Minibinder against a fibronectin type-III domain protein from Arctia plantaginis: what each change did at the interface

This site asks a binder to solve several problems at once. The target, a fibronectin type-III domain-containing protein from the moth Arctia plantaginis, offers a strand (Gln26 to Ile31) whose backbone can pair with a strand of the binder. Around it lie greasy residues (Leu84, Ile86, Phe143, Val144, Trp145), a proline at Pro33, and charged residues of both signs: Glu35, Glu37 and Glu118 against Lys119. A good binder has to match the strand, cover the grease and put the right charge in the right place. Nothing here was measured: the structures are computed models, and every outcome comes from comparing such models before and after a change.

Target sequence: MKILYFLSLVVFCNGLPLNSAPENVQTTTFINPDETELYFVVTWDKVESSDAADPILGYKVKVFEGKVNVTHVTKADGSKVTELDIDLENEPQEPSVEVAEIDVSADKNEYTYHNMKEKVRYEVAVQAYTAKSVGPESKRSKFVWA

The starting design is an 84-residue minibinder. Its strand 1 runs beside the target strand, with Ala8 and Leu10 making backbone hydrogen bonds to Thr29 and Ile31. Its helix 1 lies over Pro33, Glu35, Trp145 and Ala146. This was the first reference.

Starting design: GKITEPIAILDKDTGKIMRVELEIDDEGNVELELEFEGSKEEFEKLYNAAKRIMLRILKEVLGLEELVEEVKKQFEEQKEEFEQ

A model of the two together, with the target as the first chain:
Amino acid sequence: MKILYFLSLVVFCNGLPLNSAPENVQTTTFINPDETELYFVVTWDKVESSDAADPILGYKVKVFEGKVNVTHVTKADGSKVTELDIDLENEPQEPSVEVAEIDVSADKNEYTYHNMKEKVRYEVAVQAYTAKSVGPESKRSKFVWA
Amino acid sequence: GKITEPIAILDKDTGKIMRVELEIDDEGNVELELEFEGSKEEFEKLYNAAKRIMLRILKEVLGLEELVEEVKKQFEEQKEEFEQ
Repeated sequence: MKILYFLSLVVFCNGLPLNSAPENVQTTTFINPDETELYFVVTWDKVESSDAADPILGYKVKVFEGKVNVTHVTKADGSKVTELDIDLENEPQEPSVEVAEIDVSADKNEYTYHNMKEKVRYEVAVQAYTAKSVGPESKRSKFVWA
Repeated sequence: GKITEPIAILDKDTGKIMRVELEIDDEGNVELELEFEGSKEEFEKLYNAAKRIMLRILKEVLGLEELVEEVKKQFEEQKEEFEQ
């Protein structure tokens, strides 16, 4: 037997790290007309494992809470403008706090979160995992529920 | 920055959804959009709820009372567009 080929095969048979994050993480907030039910649904595109021997086992949904700030400014011409300090592209001054971490089975690409609060800035990230690896977090979906 | 995240008003009796998107730009310009498919009666029920909810949020939670009249105006414009 060619020992060099066997050693090379063993090295290449080590699991490949999971390096893909779920794409298209989207959130939608739902409320009923009498305002007695409030929740959001997060969806994402499924991740495919690059290693068929180490398939996706599930997704971890992480929910973060932060503060909502609203700033009112007056322009130089005397007109008033509203500037919301909820710029969803920028990091807030105070860091968001992880409040939930939910495991979702691999055959699903959605989760419903029922513990929403008013006046909270939410951020949601999703990451895939296998038996051997935990993949990177997705881009966070960021939104405010008032 | 803008607020672009949609809010969905769900009528459990009919399963109908009205999606509400409110955008406010850095200059304070407001753009409201409603998305709905259904009968006029189904529209009016959800429209009244969406308007009440969005105005409450605007005034009581966001503290943006100066925008209330413009948002009301845009709700009426969206209603007129649906009825055409």

1. Trial 1 tested Glu83 to Leu, near the end of the binder's helix 2. Note: this change was expected to leave the complex with the target unchanged. Glu83 had no steady contact with the target, and Leu83 had none either. With nothing nearby to gain or lose, a swap from charged to greasy probably had little to act on. The reference stayed as it was.

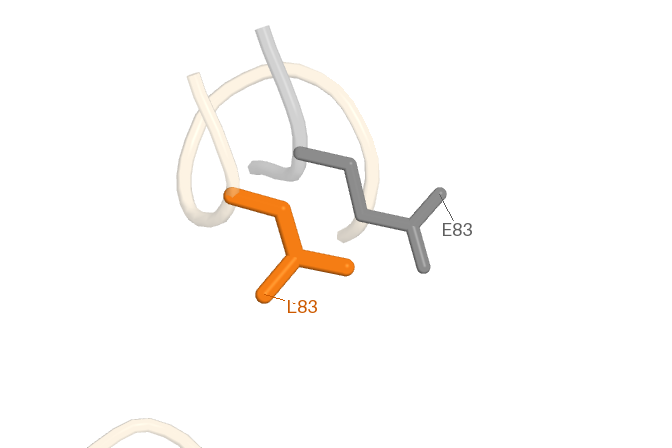
Close-up of Glu83 to Leu, with the old side chain gray and the new one orange; no residue of the target, which would be blue, is close enough to be drawn. Throughout, dashed lines are the polar contacts of just the one model drawn; the text follows the consensus of the predictions, so the two can differ.

2. Trial 2 combined Ala8 to Leu, on strand 1, with Leu62 to Pro, on helix 1. Applied to this binder, the pair was predicted to be severely detrimental to binding the target. Ala8 had paired with the backbone of the target's Thr29 and Ile31 and packed against Phe30, while Leu62 had packed on Ala146. With both changes in, the model could no longer place the binder with confidence, so there are no new contacts to read. Proline tends to disrupt helices, which may have contributed, but the two changes can't be separated. The reference was kept.

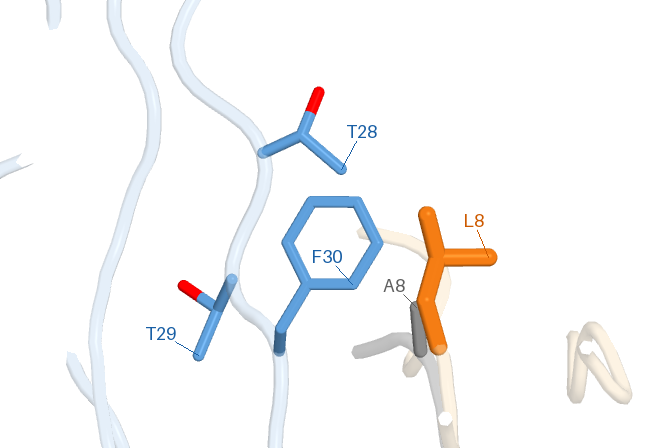
Close-up of Ala8 to Leu, with target residues Thr28, Thr29 and Phe30.

3. Trial 3 made three changes: Ile24 to Thr on strand 2, and Ala49 to Gly and Arg56 to Trp on helix 1. If the binder took these on, its engagement with the target would likely be badly impaired. In the reference, Ile24 packed on the target's Leu84, Ala49 on Pro33, and Arg56 formed salt bridges with Glu35 and Glu118. The altered binder had no reliable predicted placement. Trp56 carries no charge to answer those two acidic residues, a plausible part of the loss, though the trial doesn't show which change mattered most. The reference held.

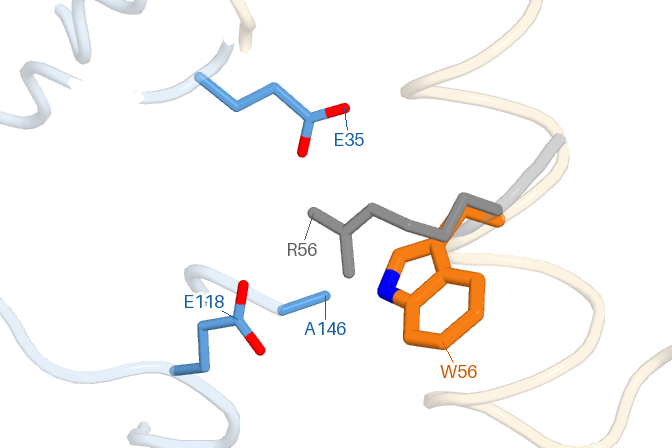
Close-up of Arg56 to Trp, laid onto the earlier design's pose, with target residues Glu35, Glu118 and Ala146.

4. Trial 4 changed one residue, Ile53 to Glu, in the middle of helix 1. Basically, this change was predicted to push binding sharply downward. Ile53 had packed on the target's Ile31 and against Glu35. With Glu53, the modelled complex lost its defined arrangement. The likely reason is charge: a negative side chain would sit where a greasy one had been, close to the target's own negative Glu35. Since nothing else changed, the loss belongs to this position. The reference was unchanged.

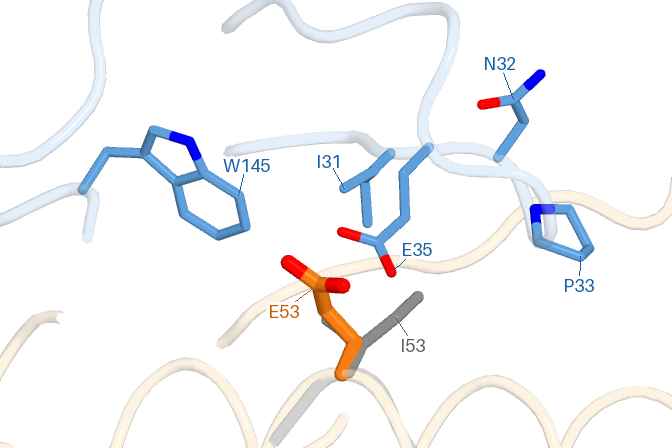
Close-up of Ile53 to Glu, laid onto the earlier design's pose, with target residues Ile31, Asn32, Pro33, Glu35 and Trp145.

5. Trial 5 paired Lys2 to Glu, at the start of strand 1, with Glu27 to Arg, in a loop. Lys2 to Glu plus Glu27 to Arg — call: no difference, on the model's prediction. Lys2 had only grazed the target's Leu88, and Glu2 touched Ile86, Asp87 and Leu88 just as lightly. Glu27 had brushed Val81, a contact Arg27 did not keep. Some packing by Ile3 and Leu64 and a hydrogen bond from Glu66 to His72 also disappeared, without a visible cost. Both sites seem too loosely engaged for a charge reversal to count for much. Neither change was carried forward.

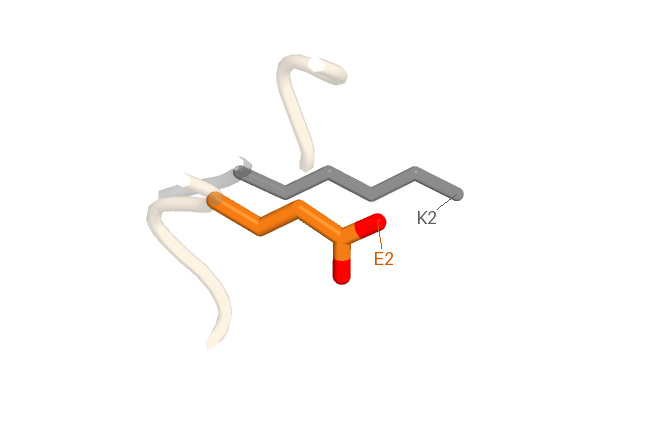
Close-up of Lys2 to Glu; no target residue is close enough to be drawn.

6. Trial 6 combined Ala49 to Leu, on helix 1, with Leu67 to Val, on helix 2. If these changes were applied to the binder, binding would be expected to go down, and by a lot. Ala49 had packed on the target's Pro33, while Leu67 had no steady contact with the target. The model gave no trustworthy pose for the new version. A larger side chain at 49 may have crowded the spot facing Pro33, but the companion change leaves that unproven. The reference stayed in place.

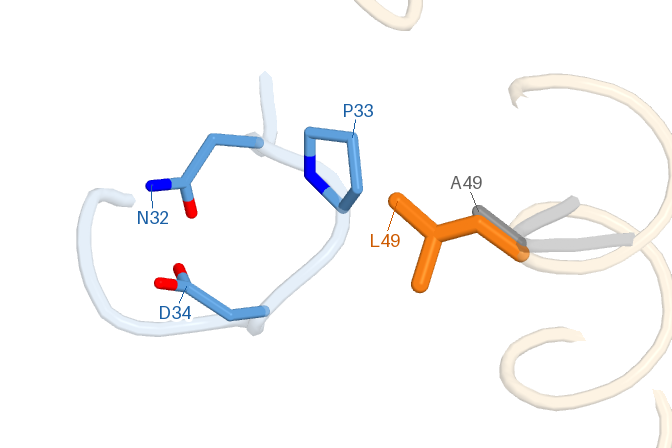
Close-up of Ala49 to Leu, laid onto the earlier design's pose, with target residues Asn32, Pro33 and Asp34.

7. Trial 7 changed two neighbors on strand 1: Ile9 to Glu and Leu10 to Phe. Note: the pair was expected to weaken the complex with the target greatly. Ile9 had packed on the target's Pro33, and Leu10 had made a backbone hydrogen bond with Ile31. Afterward, the predicted position of the binder was too uncertain to interpret. Glu9 would put a charge where a greasy side chain had met proline, a likely handicap, though Phe10 could share the blame. The reference did not move.

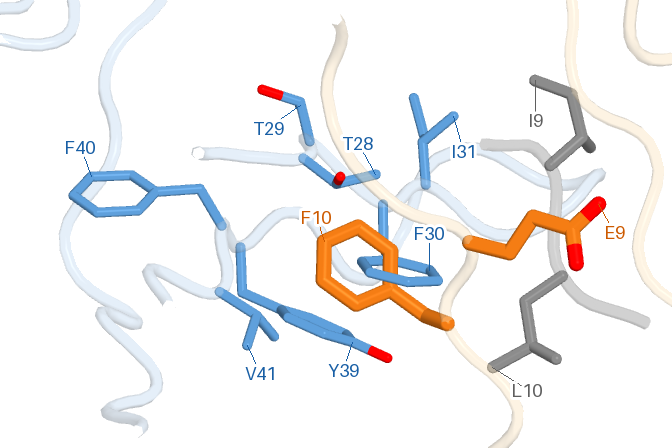
Close-up of Ile9 to Glu and Leu10 to Phe, laid onto the earlier design's pose, with target residues including Thr29, Phe30, Ile31 and Tyr39.

8. Trial 8 made three changes along helix 1: Arg52 to Tyr, Arg56 to Gly and Leu62 to Lys. Applied to this binder, the set was predicted to be strongly detrimental to binding the target. Arg52's side chain had hydrogen-bonded to the backbone of the target's Pro33, Arg56 had bridged to Glu35 and Glu118, and Leu62 had packed on Ala146. No dependable interface was predicted after the changes. The set removed two positive charges from a helix facing acidic residues, which probably hurt, but the three effects can't be divided. The reference remained.

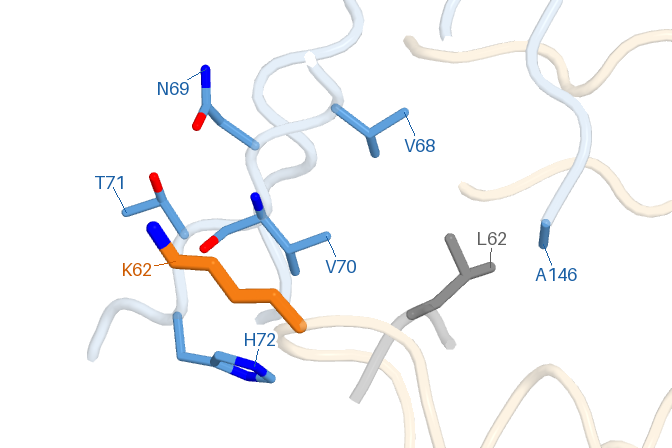
Close-up of Leu62 to Lys, laid onto the earlier design's pose, with target residues Val68, Asn69, Val70, Thr71, His72 and Ala146.

9. Trial 9 tested Ala8 to Ser on strand 1, Glu27 to Asp in the loop and Glu66 to Asn on helix 2. If the binder took on all three, its engagement with the target would likely be preserved. Ser8 kept the backbone hydrogen bonds with the target's Thr29 and Ile31 and the packing on Phe30; it is nearly as small as alanine, which may be why it fit. Asp27 lost a light touch on Val81, and Asn66 lost hydrogen bonds to His72 and Thr82. Elsewhere, some packing shifted toward Trp145 as other contacts were lost. None of the three was adopted.

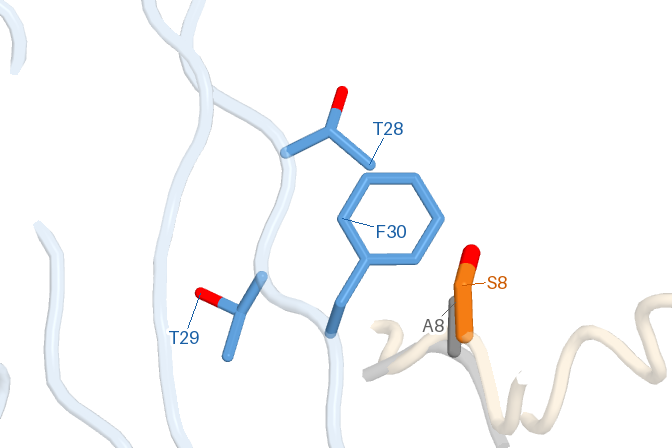
Close-up of Ala8 to Ser, with target residues Thr28, Thr29 and Phe30.

10. Trial 10 paired Asp26 to Asn, in the loop, with Val61 to Leu, on helix 1. Basically, the pair was predicted to push binding upward, by a plain margin. Asn26 still only grazed the target, at Thr82. Leu61 kept Val61's packing on Ala146 but not its contact with Lys119. Pro6 also gained a backbone hydrogen bond with Thr29. These shifts don't clearly explain the gain, and neither change can claim it alone. Both were carried forward into a new reference.

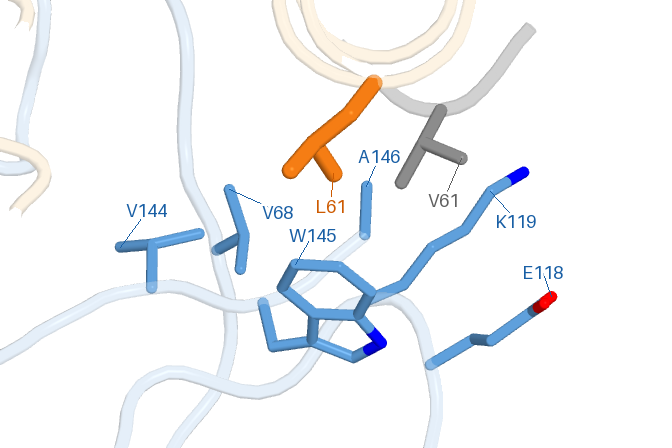
Close-up of Val61 to Leu, with target residues Val68, Glu118, Lys119, Val144, Trp145 and Ala146.

11. Trial 11 changed one residue on strand 1, Pro6 to Lys. Pro6 to Lys — call: much better, as a prediction. Pro6 had offered the target a backbone hydrogen bond with Thr29. Lys6 kept it, added a hydrogen bond to Gln26 and packed along Thr28; Ile53 also came to pack on Trp145. The long, polar lysine probably suits this stretch of polar target residues better than proline's short ring. The change stood alone, so the gain belongs to it, and Lys6 joined the reference.

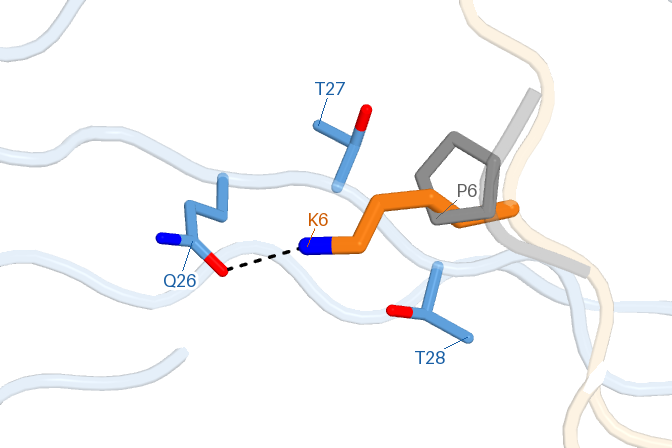
Close-up of Pro6 to Lys, with target residues Gln26, Thr27 and Thr28.

12. Trial 12 tested Leu10 to Val on strand 1. If this change was applied to the binder, binding would be expected to stay flat. Leu10 had made a backbone hydrogen bond with the target's Ile31. Val10 kept that bond and added some packing on Phe30. The two side chains are both greasy and close in size, which likely explains the small effect. The reference kept Leu10.

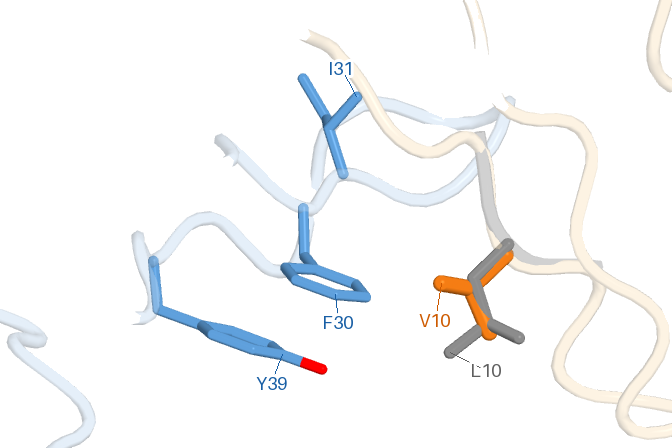
Close-up of Leu10 to Val, with target residues Phe30, Ile31 and Tyr39.

13. Trial 13 combined Ile53 to Leu, on helix 1, with Glu66 to Leu, on helix 2. Note: the pair was expected to weaken the complex with the target, plainly though not drastically. Leu53 still packed on the target's Ile31 and Glu35 but lost Trp145. Leu66 gave up Glu66's hydrogen bond to Thr82. Packing by Ile3, Glu5 and Leu61 thinned as well. The lost contact with the large aromatic Trp145 may account for part of the drop, but the trial doesn't isolate it. The reference was retained.

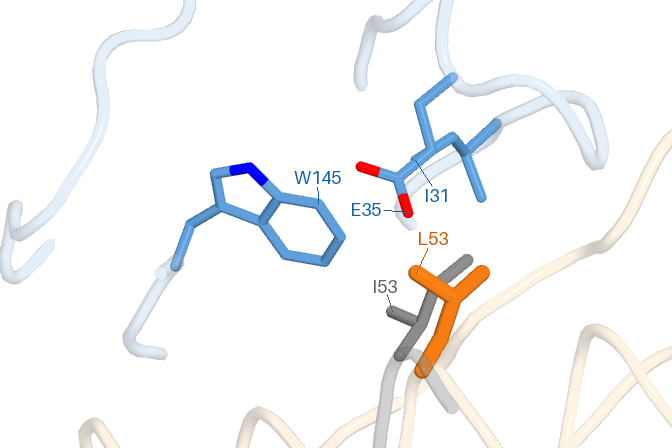
Close-up of Ile53 to Leu, with target residues Ile31, Glu35 and Trp145.

14. Trial 14 made three changes: Asn26 back to Asp in the loop, and Glu60 to Lys and Leu61 to Ala on helix 1. Applied to this binder, the set was predicted to be beneficial for binding the target, by a plain margin. Asp26 sat near the target's Asp87, an unhelpful pairing of like charges. Lys60 only skimmed Lys119 and Ala146. Ala61 kept packing on Val144 and Ala146 but gave up Val68, Lys119 and Trp145. Meanwhile, Leu62 and Leu64 gained packing on Ile86, as Ile3 lost Leu84 and Glu66 lost Thr82. The contacts don't settle why the balance improved, or which change drove it. All three entered the reference.

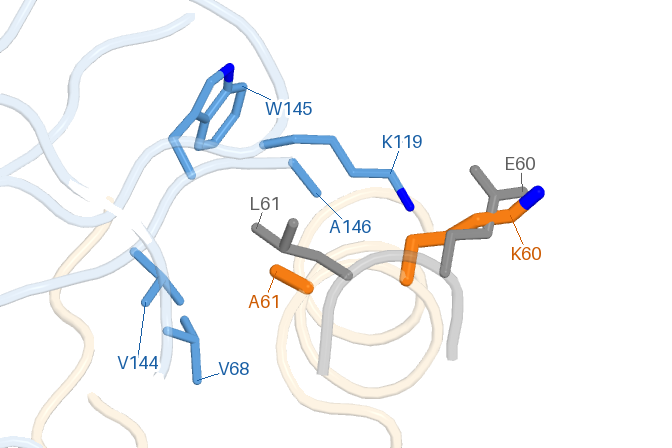
Close-up of Glu60 to Lys and Leu61 to Ala, with target residues Val68, Lys119, Val144, Trp145 and Ala146.

15. Trial 15 tested Glu83 to Leu on helix 2, now in the updated reference. If the binder took on this change, its engagement with the target would likely be preserved. Neither Glu83 nor Leu83 had a steady contact with the target. Leu64 gained packing on Leu84 while Leu62 lost Ile86, a small trade. Distance from the target is again the likely reason for the flat result. The reference kept Glu83.

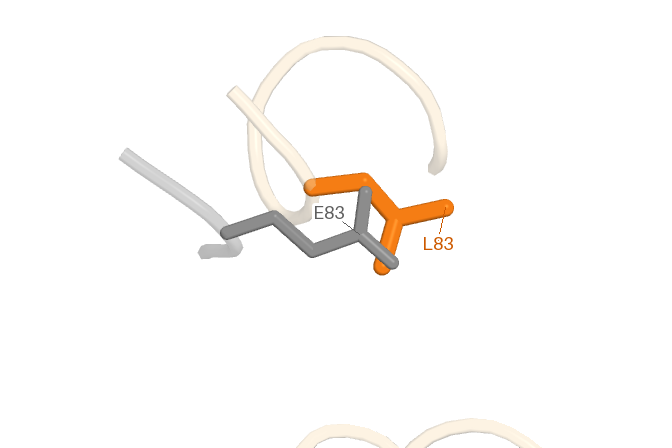
Close-up of Glu83 to Leu in the updated design; no target residue is close enough to be drawn.

16. Trial 16 changed Lys6 back to Pro on strand 1. Basically, this change was predicted to push binding sharply downward. Lys6 had hydrogen-bonded to the target's Gln26, packed on Thr28 and paired through its backbone with Thr29. Pro6 merely grazed Thr27, Thr28 and Thr29. Glu5 lost its contacts with Val144, and Lys12 lost Asn32, while Ile7 gained Trp145. Proline has no long polar side chain to reach Gln26, a likely part of the loss. The reference kept Lys6.

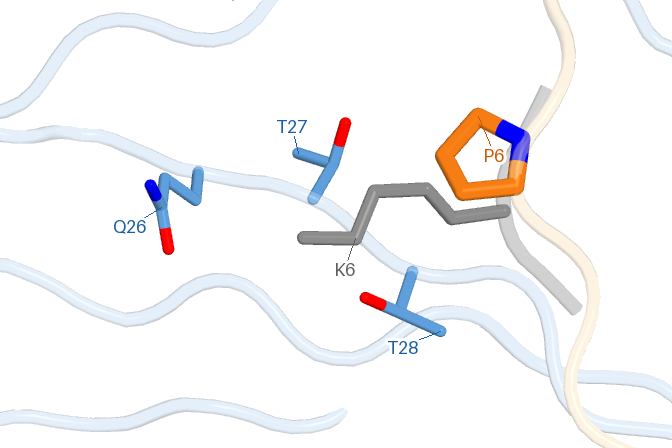
Close-up of Lys6 to Pro, with target residues Gln26, Thr27 and Thr28.

The best design overall was therefore the reference set in trial 14. It differs from the start by Pro6 to Lys, Glu60 to Lys and Val61 to Ala, and is predicted to bind far better than the starting design.

Best design: GKITEKIAILDKDTGKIMRVELEIDDEGNVELELEFEGSKEEFEKLYNAAKRIMLRILKKALGLEELVEEVKKQFEEQKEEFEQ

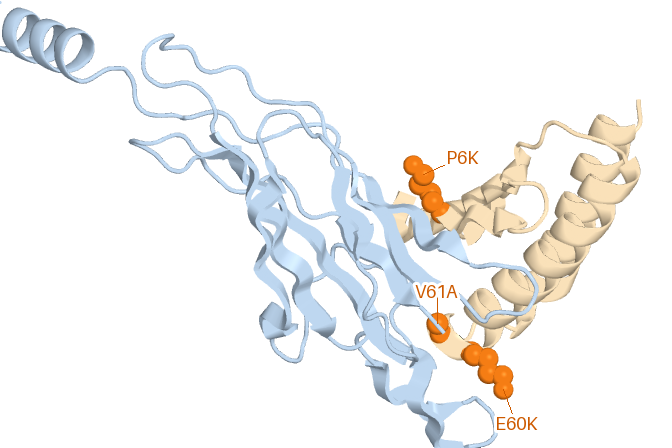
The whole final complex, with the target pale blue, the binder pale orange and the side chains that differ from the start shown as orange spheres.

What does this target want from a binder? The predictions favor a strand that pairs with the target's Thr29 and Ile31, with a long, polar, positively charged side chain at position 6 to reach Gln26. That is the best-supported lesson, because lysine and proline were swapped there alone in both directions. Position 8 tolerated Ser, while Leu appeared only in a failed pair, so a small residue is the safer choice. Position 10 accepted either Leu or Val; Phe failed, but only alongside a charge at position 9, where a greasy residue facing Pro33 looks preferable.

On helix 1, position 53 should stay greasy. Glu alone was predicted to be ruinous, and Ile looks better than Leu, though Leu was tested with a second change. Keeping Ala49 against Pro33, Arg52 and Arg56 near the acidic Glu35, and Leu62 against the greasy patch also looks wise, but every change at those positions came with others. Position 61 is open: Leu and Ala each appeared in an improved set, so neither size is proven best. Positions 2, 27 and 83 look permissive and are poor places to seek gains. Above all, the predictions advise against putting negative charge beside Glu35, or proline at position 6.